# Designing a minibinder against elongation factor Tu

The surface we are covering is made mostly of loops. One stretch offers a histidine, a proline and aromatic rings; another offers methionines flanked by acidic side chains. It belongs to elongation factor Tu from Enterobacteriaceae, which delivers aminoacyl-tRNA to the ribosome.

Our target sequence: MVPVVTGRVERGIIKVGEEVEIVGIKETAKSTCTGVEMFRKLLDEGRAGENVGVLLRGIKREEIERGQVLAKPGSIKPHTKFESEVYILSKDEGGRHTPFFKGYRPQFYFRTTDVTGTIELPEGVEMVMPGDNIKMVVTLIHPIAMDDGLRFAIREGGRTVGAGVVAKVLG

Our starting minibinder: RFPRLTDPDATYEFRRANGDATYTMRVISVERLADRRYRNRMRVYDADGRASIDDVVILTARPDGGYRMANENGDPLQDLDP

Predicted structure:
Amino acid sequence: MVPVVTGRVERGIIKVGEEVEIVGIKETAKSTCTGVEMFRKLLDEGRAGENVGVLLRGIKREEIERGQVLAKPGSIKPHTKFESEVYILSKDEGGRHTPFFKGYRPQFYFRTTDVTGTIELPEGVEMVMPGDNIKMVVTLIHPIAMDDGLRFAIREGGRTVGAGVVAKVLG
Amino acid sequence: RFPRLTDPDATYEFRRANGDATYTMRVISVERLADRRYRNRMRVYDADGRASIDDVVILTARPDGGYRMANENGDPLQDLDP
Repeated sequence: MVPVVTGRVERGIIKVGEEVEIVGIKETAKSTCTGVEMFRKLLDEGRAGENVGVLLRGIKREEIERGQVLAKPGSIKPHTKFESEVYILSKDEGGRHTPFFKGYRPQFYFRTTDVTGTIELPEGVEMVMPGDNIKMVVTLIHPIAMDDGLRFAIREGGRTVGAGVVAKVLG
Repeated sequence: RFPRLTDPDATYEFRRANGDATYTMRVISVERLADRRYRNRMRVYDADGRASIDDVVILTARPDGGYRMANENGDPLQDLDP
């Protein structure tokens, strides 16, 4: 019996019988896809961008955490640190009413999960106003499967206050 | 770096992310709500002296001299270290 894991397929097409990696949050694990299902129907494959049930050999449902991704082996790696380009929503856009400063620790929403992270502002920059565009370095408290170009939201208590893109993975 | 954040008329200068200008943040008023808890009205002026932010934050003073800053609903905004 193989447990069903619900998640988003990150890269390519995952077919029954193929080896997969479970990437992010925890140490990368490997398994074999033994089935794919959607709406309680079995399928031959799961495509990138779909939320499907994937049956994995030797992996229990409780061993998978929200925010992990399924990917072909070696196609994506977990990272905690990256350079980003960010837009902070203005007050009129529903964003913050106040600036933020060094030491800001918002939630970074990647795909389906929030991860807390800290920021580093560019040299000479001390304040970020609502409506600002800014480059910043983010260090997450848990690793996320990512490459350059991955988009994310910045959130406070479930409310989106900014949006950004990974410009360069650093570690 | 906010040693007088609960003092009316305390002012701070910051370099803003967009542009090369220094902005001034000023404590407009302070209402003590409880021990170590304050309601601050804060105003931020651009380099031309125009007010660009005028809003209220709730501050909880920490023993280390820093503050926890929240909005009026109590949602956390940022911790401010000493």

The binder has 82 residues, and every residue I mention numbered above that is the target's. All structures and binding effects here come from computation, not measurement. Each candidate adds mutations to the best design so far, the incumbent, and is compared with it.

## F14T+R16K+I53H

On the binder's first strand, F14 rests against target F101, E126 and M127, while R16 lies along M127 and M129 and forms a salt bridge with D132. I53, on strand four, covers T98, P99, M129 and P130.

Modelled with the target, this variant is seemingly a far weaker binder. It has no reliable placement, though lost nonpolar cover is a plausible cause.

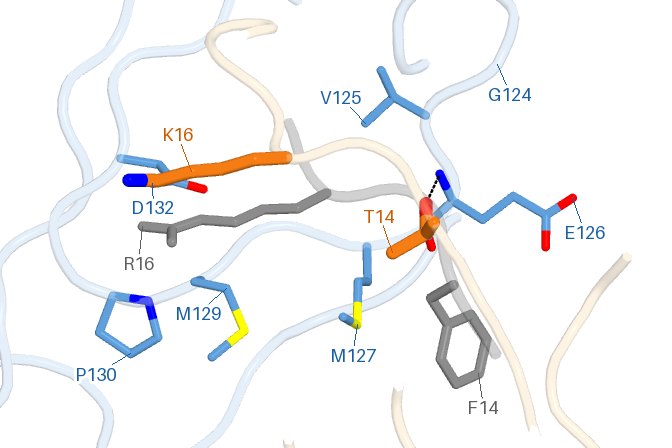
F14T+R16K near target E126, M127, M129 and D132, with old side chains gray, new ones orange and target residues blue. Here and below, any dashes link polar atoms that lie close in one sampled model; the text follows the consensus of the predictions, so the two can differ.

## D55E+L77F+Q78A+D79E

Binder D55 pairs with target K91 and hydrogen-bonds to H97. On strand six, L77 makes a backbone hydrogen bond to R96, Q78 bonds to the backbone of F101 and K102, and D79 grazes G103.

Carrying these, the binder is probably much weaker than the incumbent. F77 reaches the target's aromatic rings and E55 keeps K91, but Q78's hydrogen bonds vanish and binder V44 leaves P99 and M129. Those losses may outweigh the gains.

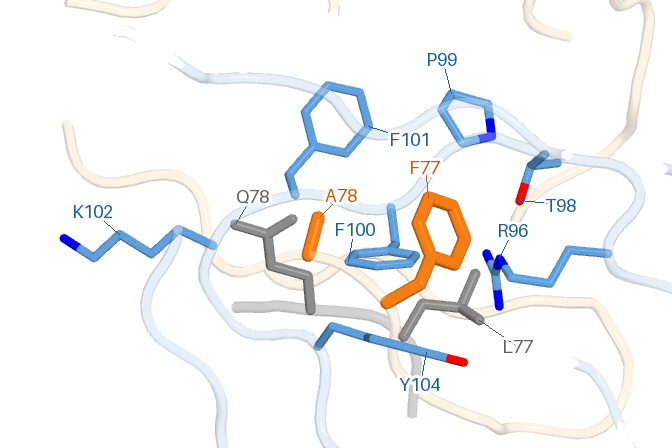
L77F+Q78A near target R96, F100, F101 and Y104, with the old binder overlaid on the new pose.

## F2I+F14A+I53R+L77I

Binder F2, in a loop, shares target F101 with F14; I53 covers the P99 and M129 patch, and L77 bonds to R96.

Against the target, this variant performs far worse in prediction. No convincing complex emerges, perhaps because two rings disappear and a charge enters a largely nonpolar patch.

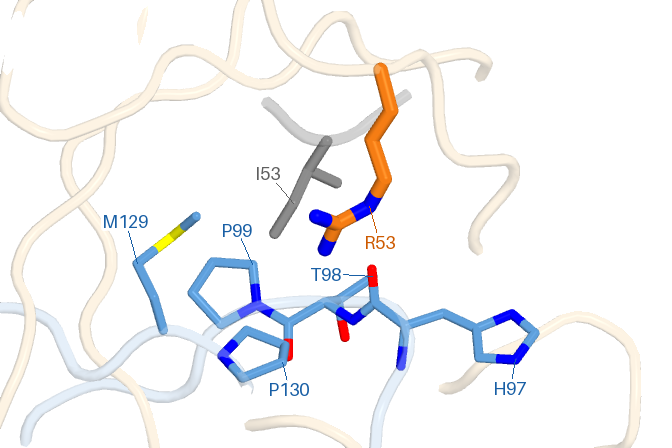
I53R, overlaid on the earlier pose, near target T98, P99 and M129.

## M25R+M69I+L77V

M25, on strand two, touches target F101. M69 has no lasting contact, and L77 has its bond to R96.

This binder may well bind far less avidly. Its position is unresolved, so I can only suspect that arginine is a poor substitute beside F101.

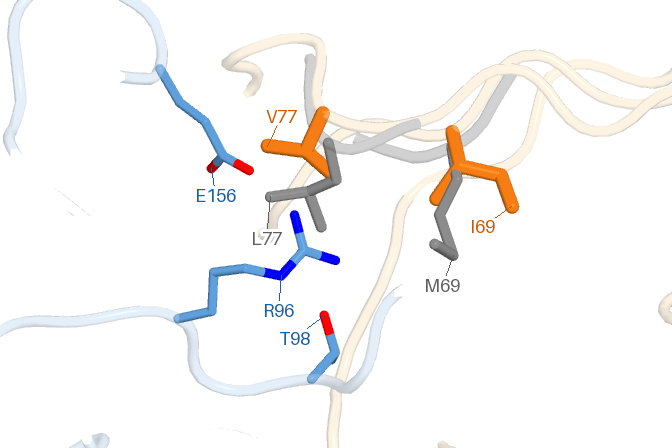
L77V+M69I, overlaid on the earlier pose, near target R96, T98 and E156.

## N18F+P76R+L77I

The binder's loop residue N18 touches target D132 and hydrogen-bonds to the backbone of N133. P76 brushes E156, and L77 bonds to R96.

The binder is expected to bind much less tightly. All three replacements merely skim the target, and the lost hydrogen bonds to N133 and R96 may be why.

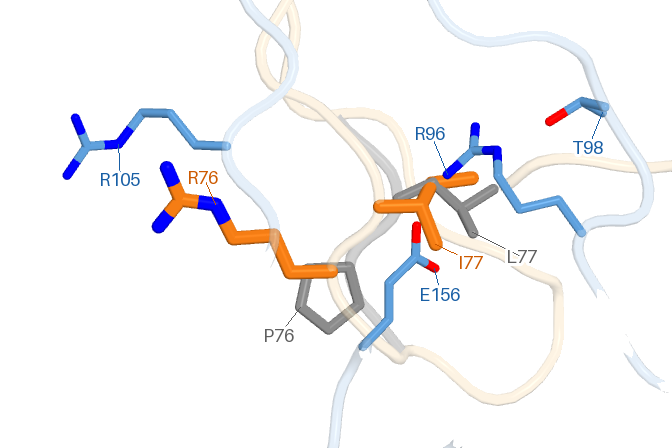
P76R+L77I near target R96, R105 and E156.

## R15M+R16Q

R15's backbone hydrogen-bonds to target E126 and M127, as in a sheet, and R16 bridges to D132.

The modelled variant is seemingly a weaker binder. M15 keeps only a contact with G124, and Q16 loses its hold. Methionine has the same backbone groups as arginine, so the strand has presumably shifted, perhaps for want of R16's anchor.

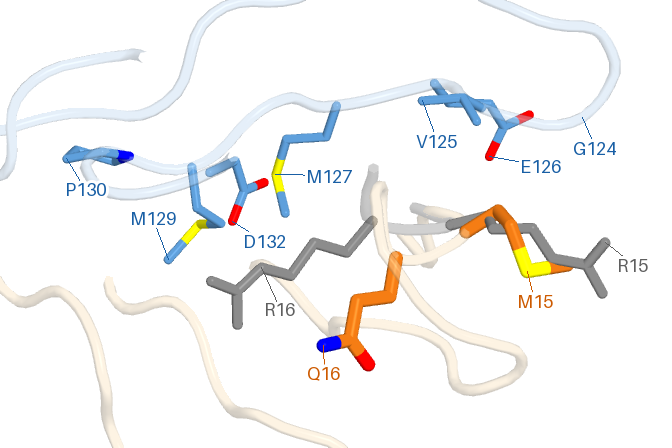
R15M+R16Q near target G124, E126, M127 and D132.

## E13Q+F14D+Q78L

E13 grazes target E126, while F14 and Q78 both contact F101, Q78 also bonding to its backbone.

With these mutations, the binder is probably far weaker than the incumbent, and it cannot be placed reliably. Aspartate may clash in charge with E126, and leucine's side chain cannot hydrogen-bond.

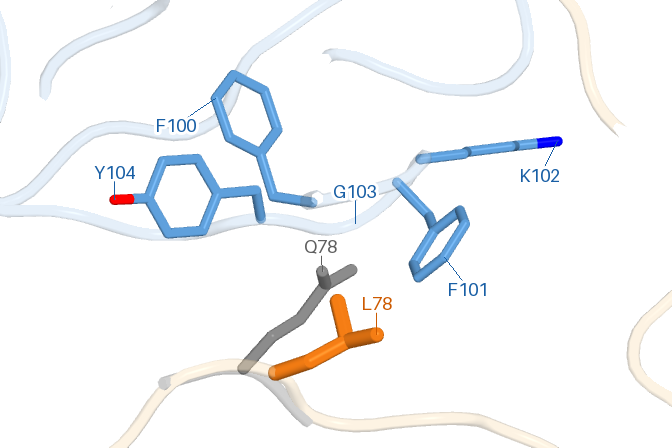
Q78L, overlaid on the earlier pose, near target F101, K102 and Y104.

## F14Y+R16V+A17T+D55M

Binder A17 bonds backbone to backbone with target M127 and nestles against V128, D132 and I134. F14 covers F101, while R16 and D55 make salt bridges.

This variant is predicted to perform worse. Y14 keeps the old contacts, but both salt bridges go, T17 moves to P122 and V125, and R15 loses its bonds to E126. Threonine may be too bulky for alanine's niche.

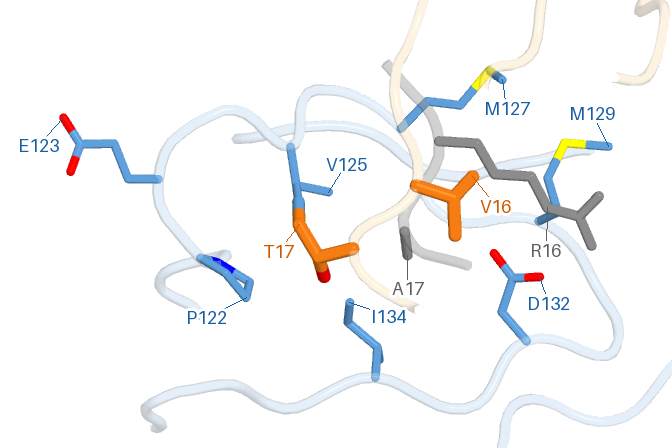
A17T+R16V near target P122, V125, M127 and D132.

## D55A+P76D

D55 holds target K91 and H97, and P76, in a loop, just reaches E156.

The binder may well bind about as before. A55 gives up both partners, but D76 hydrogen-bonds to H97 and T98 and, with binder D75, pairs with R159. One polar network apparently compensates for another.

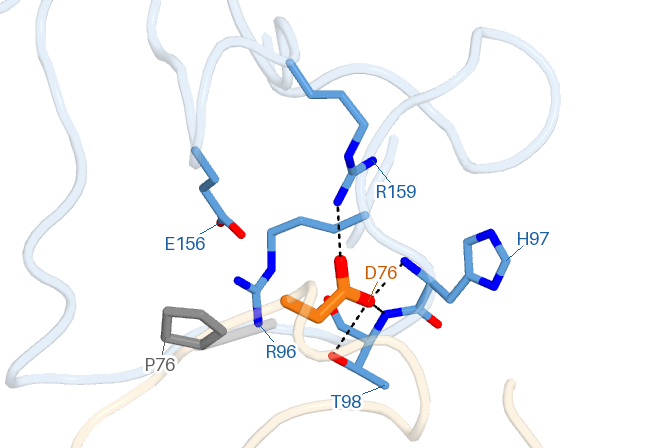
P76D near target H97, T98, E156 and R159, with the old binder overlaid on the new pose.

## M25F+I53L+M69S+L77H

M25 meets target F101, I53 covers T98, P99, M129 and P130, M69 has no regular partner, and L77 bonds to R96.

We expect much looser binding. F25 still meets F101, L53 trades P99 for H97, and H77 adds contacts including R105. The contacts alone do not explain so large a drop.

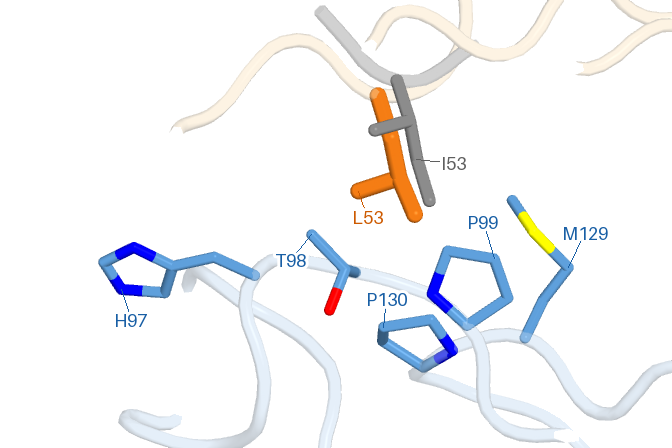
I53L near target H97, T98, P99 and M129.

## R16N+V44Y+P76N

R16 pairs with target D132, V44 on strand three sits against P99 and M129, and P76 brushes E156.

In the model, this is seemingly a far weaker binder, with no dependable pose. Asparagine cannot form the salt bridge, and tyrosine may crowd valine's site.

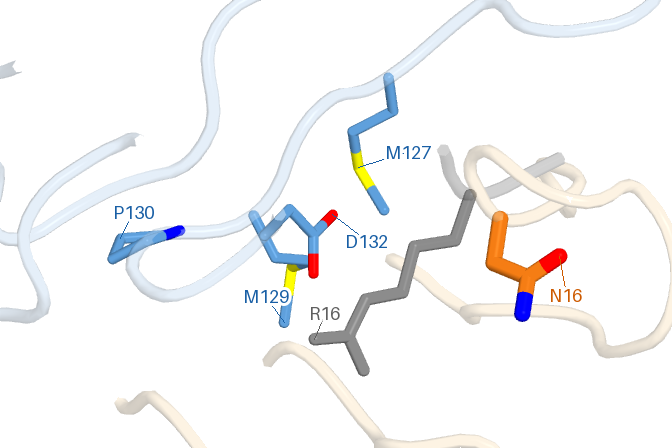
R16N near target M127, M129 and D132.

## N18E+N71D+P76I

All three sit in binder loops. N18 bonds to target N133's backbone, N71 has no lasting contact, and P76 grazes E156.

Carrying these, the binder is probably stronger, and it becomes the incumbent. E18 keeps the hydrogen bond despite the like charge of D132, while D71 and I76 add no firm contact. The contacts leave this gain unexplained.

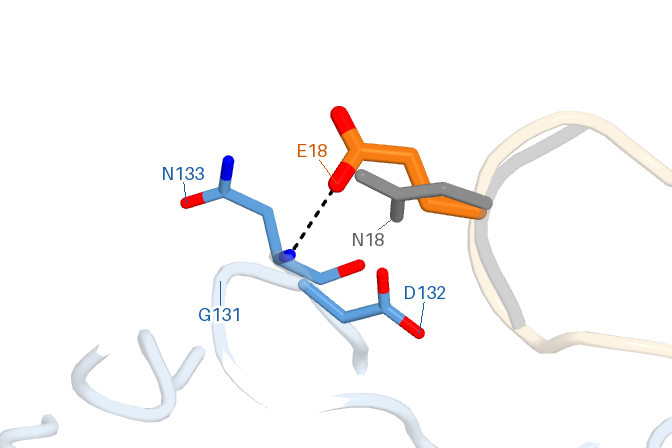
N18E near target G131, D132 and N133.

## D20N+S52Q

D20, on strand two, has no steady partner, and S52, on strand four, skims target M129.

This variant performs better in prediction, so both mutations stay. Neither residue gains a contact, but binder D71 and L77 now reach H97 as I53 leaves P130. The benefit may be indirect.

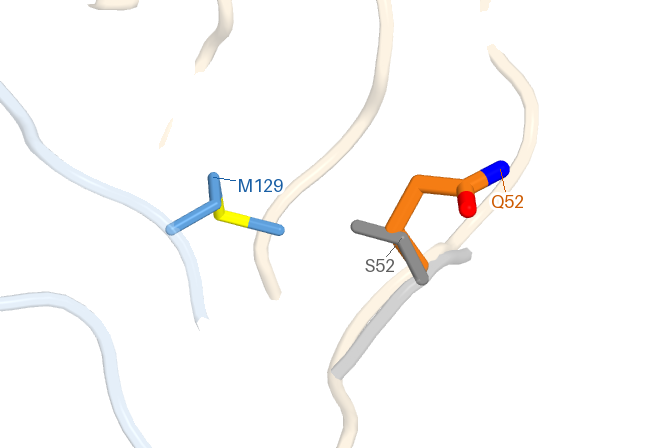
S52Q beside target M129.

## V56T+D75H

V56, on strand four, lightly touches target H97, and the loop residue D75 has no regular partner.

The binder may well bind just as avidly, and the incumbent stays. T56 and L77 lose H97, while H75 brushes R159. These contacts appear marginal here.

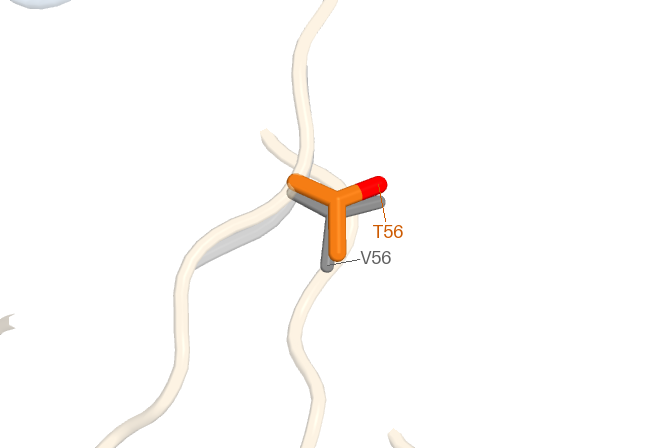
V56T, with no target residue close enough to draw.

## E18I+M25G+Q52D

E18 bonds to target N133, M25 lies against F101, and Q52 skims M129.

The binder is expected to bind far less tightly, and no trustworthy pose appears. Isoleucine cannot make E18's hydrogen bond, and glycine may both uncover F101 and destabilize the strand.

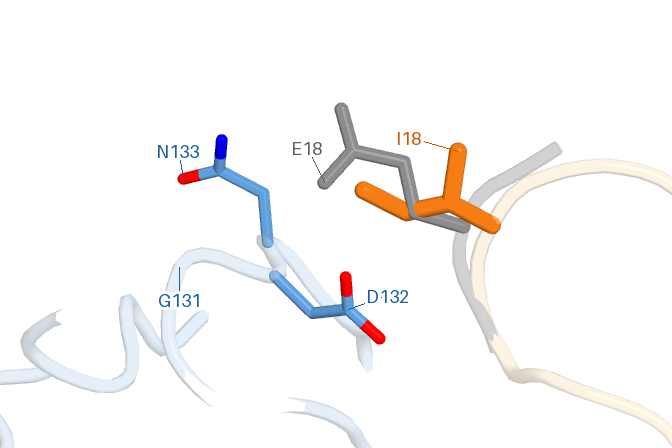
E18I near target G131, D132 and N133.

## Y12M+R36T+M42F+L80F

None of these has a steady target contact. R36 lies in a loop, and Y12, M42 and L80 in strands one, three and six.

The modelled variant is seemingly a stronger binder and takes over as incumbent. F42 now meets target T98, and F80 meets F101, where binder P3 replaces F2. V56 gains a backbone hydrogen bond to H97 as D55 loses its own bond there. The new rings plausibly extend the packing, though neither is tested alone.

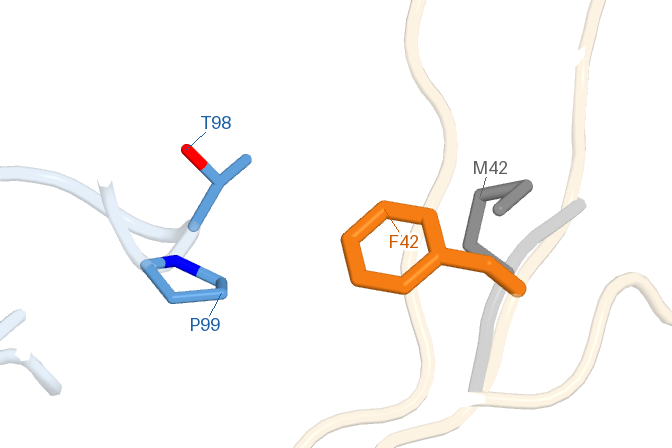
M42F near target T98 and P99.

## E13A+F14H+R15K+E18T

E13 grazes target E126, F14 covers F101, E126 and M127, R15 makes its backbone bonds, and E18 holds N133.

With these, the binder is probably weaker than the incumbent. H14 keeps only M127, K15 shifts to V125, T18 loses contact, and binder R1 loses its salt bridge with E126. The first strand seems to have slipped.

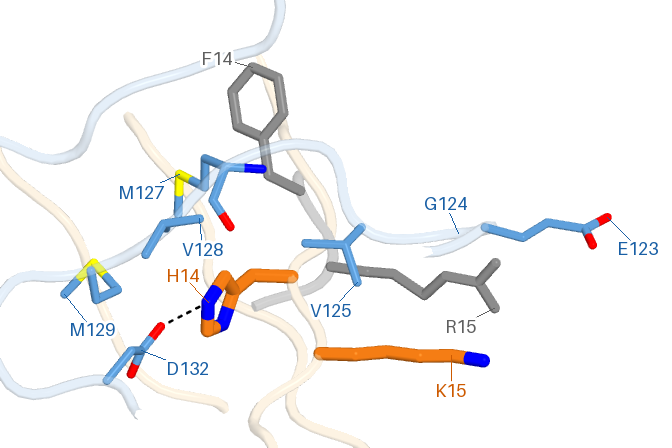
R15K+F14H near target V125, M127 and M129, with the old binder overlaid on the new pose.

## R15S+Q52V+L77D

R15 bonds to target E126 and M127, Q52 skims M129, and L77 now lies against R96 and H97.

This variant is predicted to perform worse. S15 keeps the backbone bonds, so they do not require arginine. D77 turns to R105, while binder D55 loses K91 and V44 loses M129; the new salt bridge may pull the binder off its established contacts.

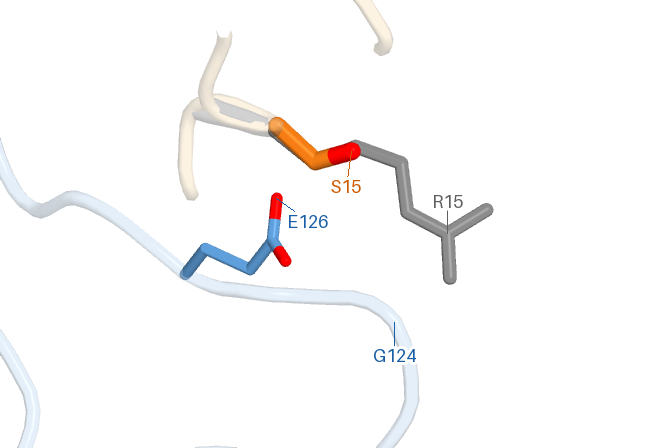
R15S near target G124 and E126.

## The final design and what the target wants

The overall best carries Y12M+N18E+D20N+R36T+M42F+S52Q+N71D+P76I+L80F. It is predicted to bind far better than the start, with a confidently modelled interface.

Its sequence: RFPRLTDPDATMEFRRAEGNATYTMRVISVERLADTRYRNRFRVYDADGRAQIDDVVILTARPDGGYRMADENGDILQDFDP

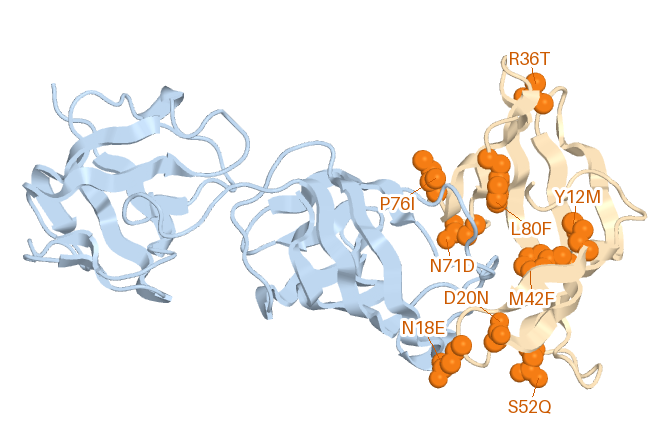
The final complex, with the target pale blue, the binder pale orange and side chains that differ from the start as orange spheres.

Because mutations always come in groups, advice on single positions is inference. The predictions favor keeping binder residues 15 to 17 paired with target E126 and M127, with arginine at 16 for D132, a small side chain at 17 and a hydrogen-bonding one at 18 for N133.

They favor nonpolar cover: F14, M25 and F80 around target F101, with Y23, F42, V44 and I53 across T98, P99, M127 and M129. Binder L77 and Q78 hold the target loop from R96 to Y104. D55 suits K91, although other polar contacts can apparently compensate.

What the predictions discourage is putting small or charged residues in place of that nonpolar cover, or trading established hydrogen bonds for new contacts. The predicted gains come from peripheral changes that largely preserve the existing interface.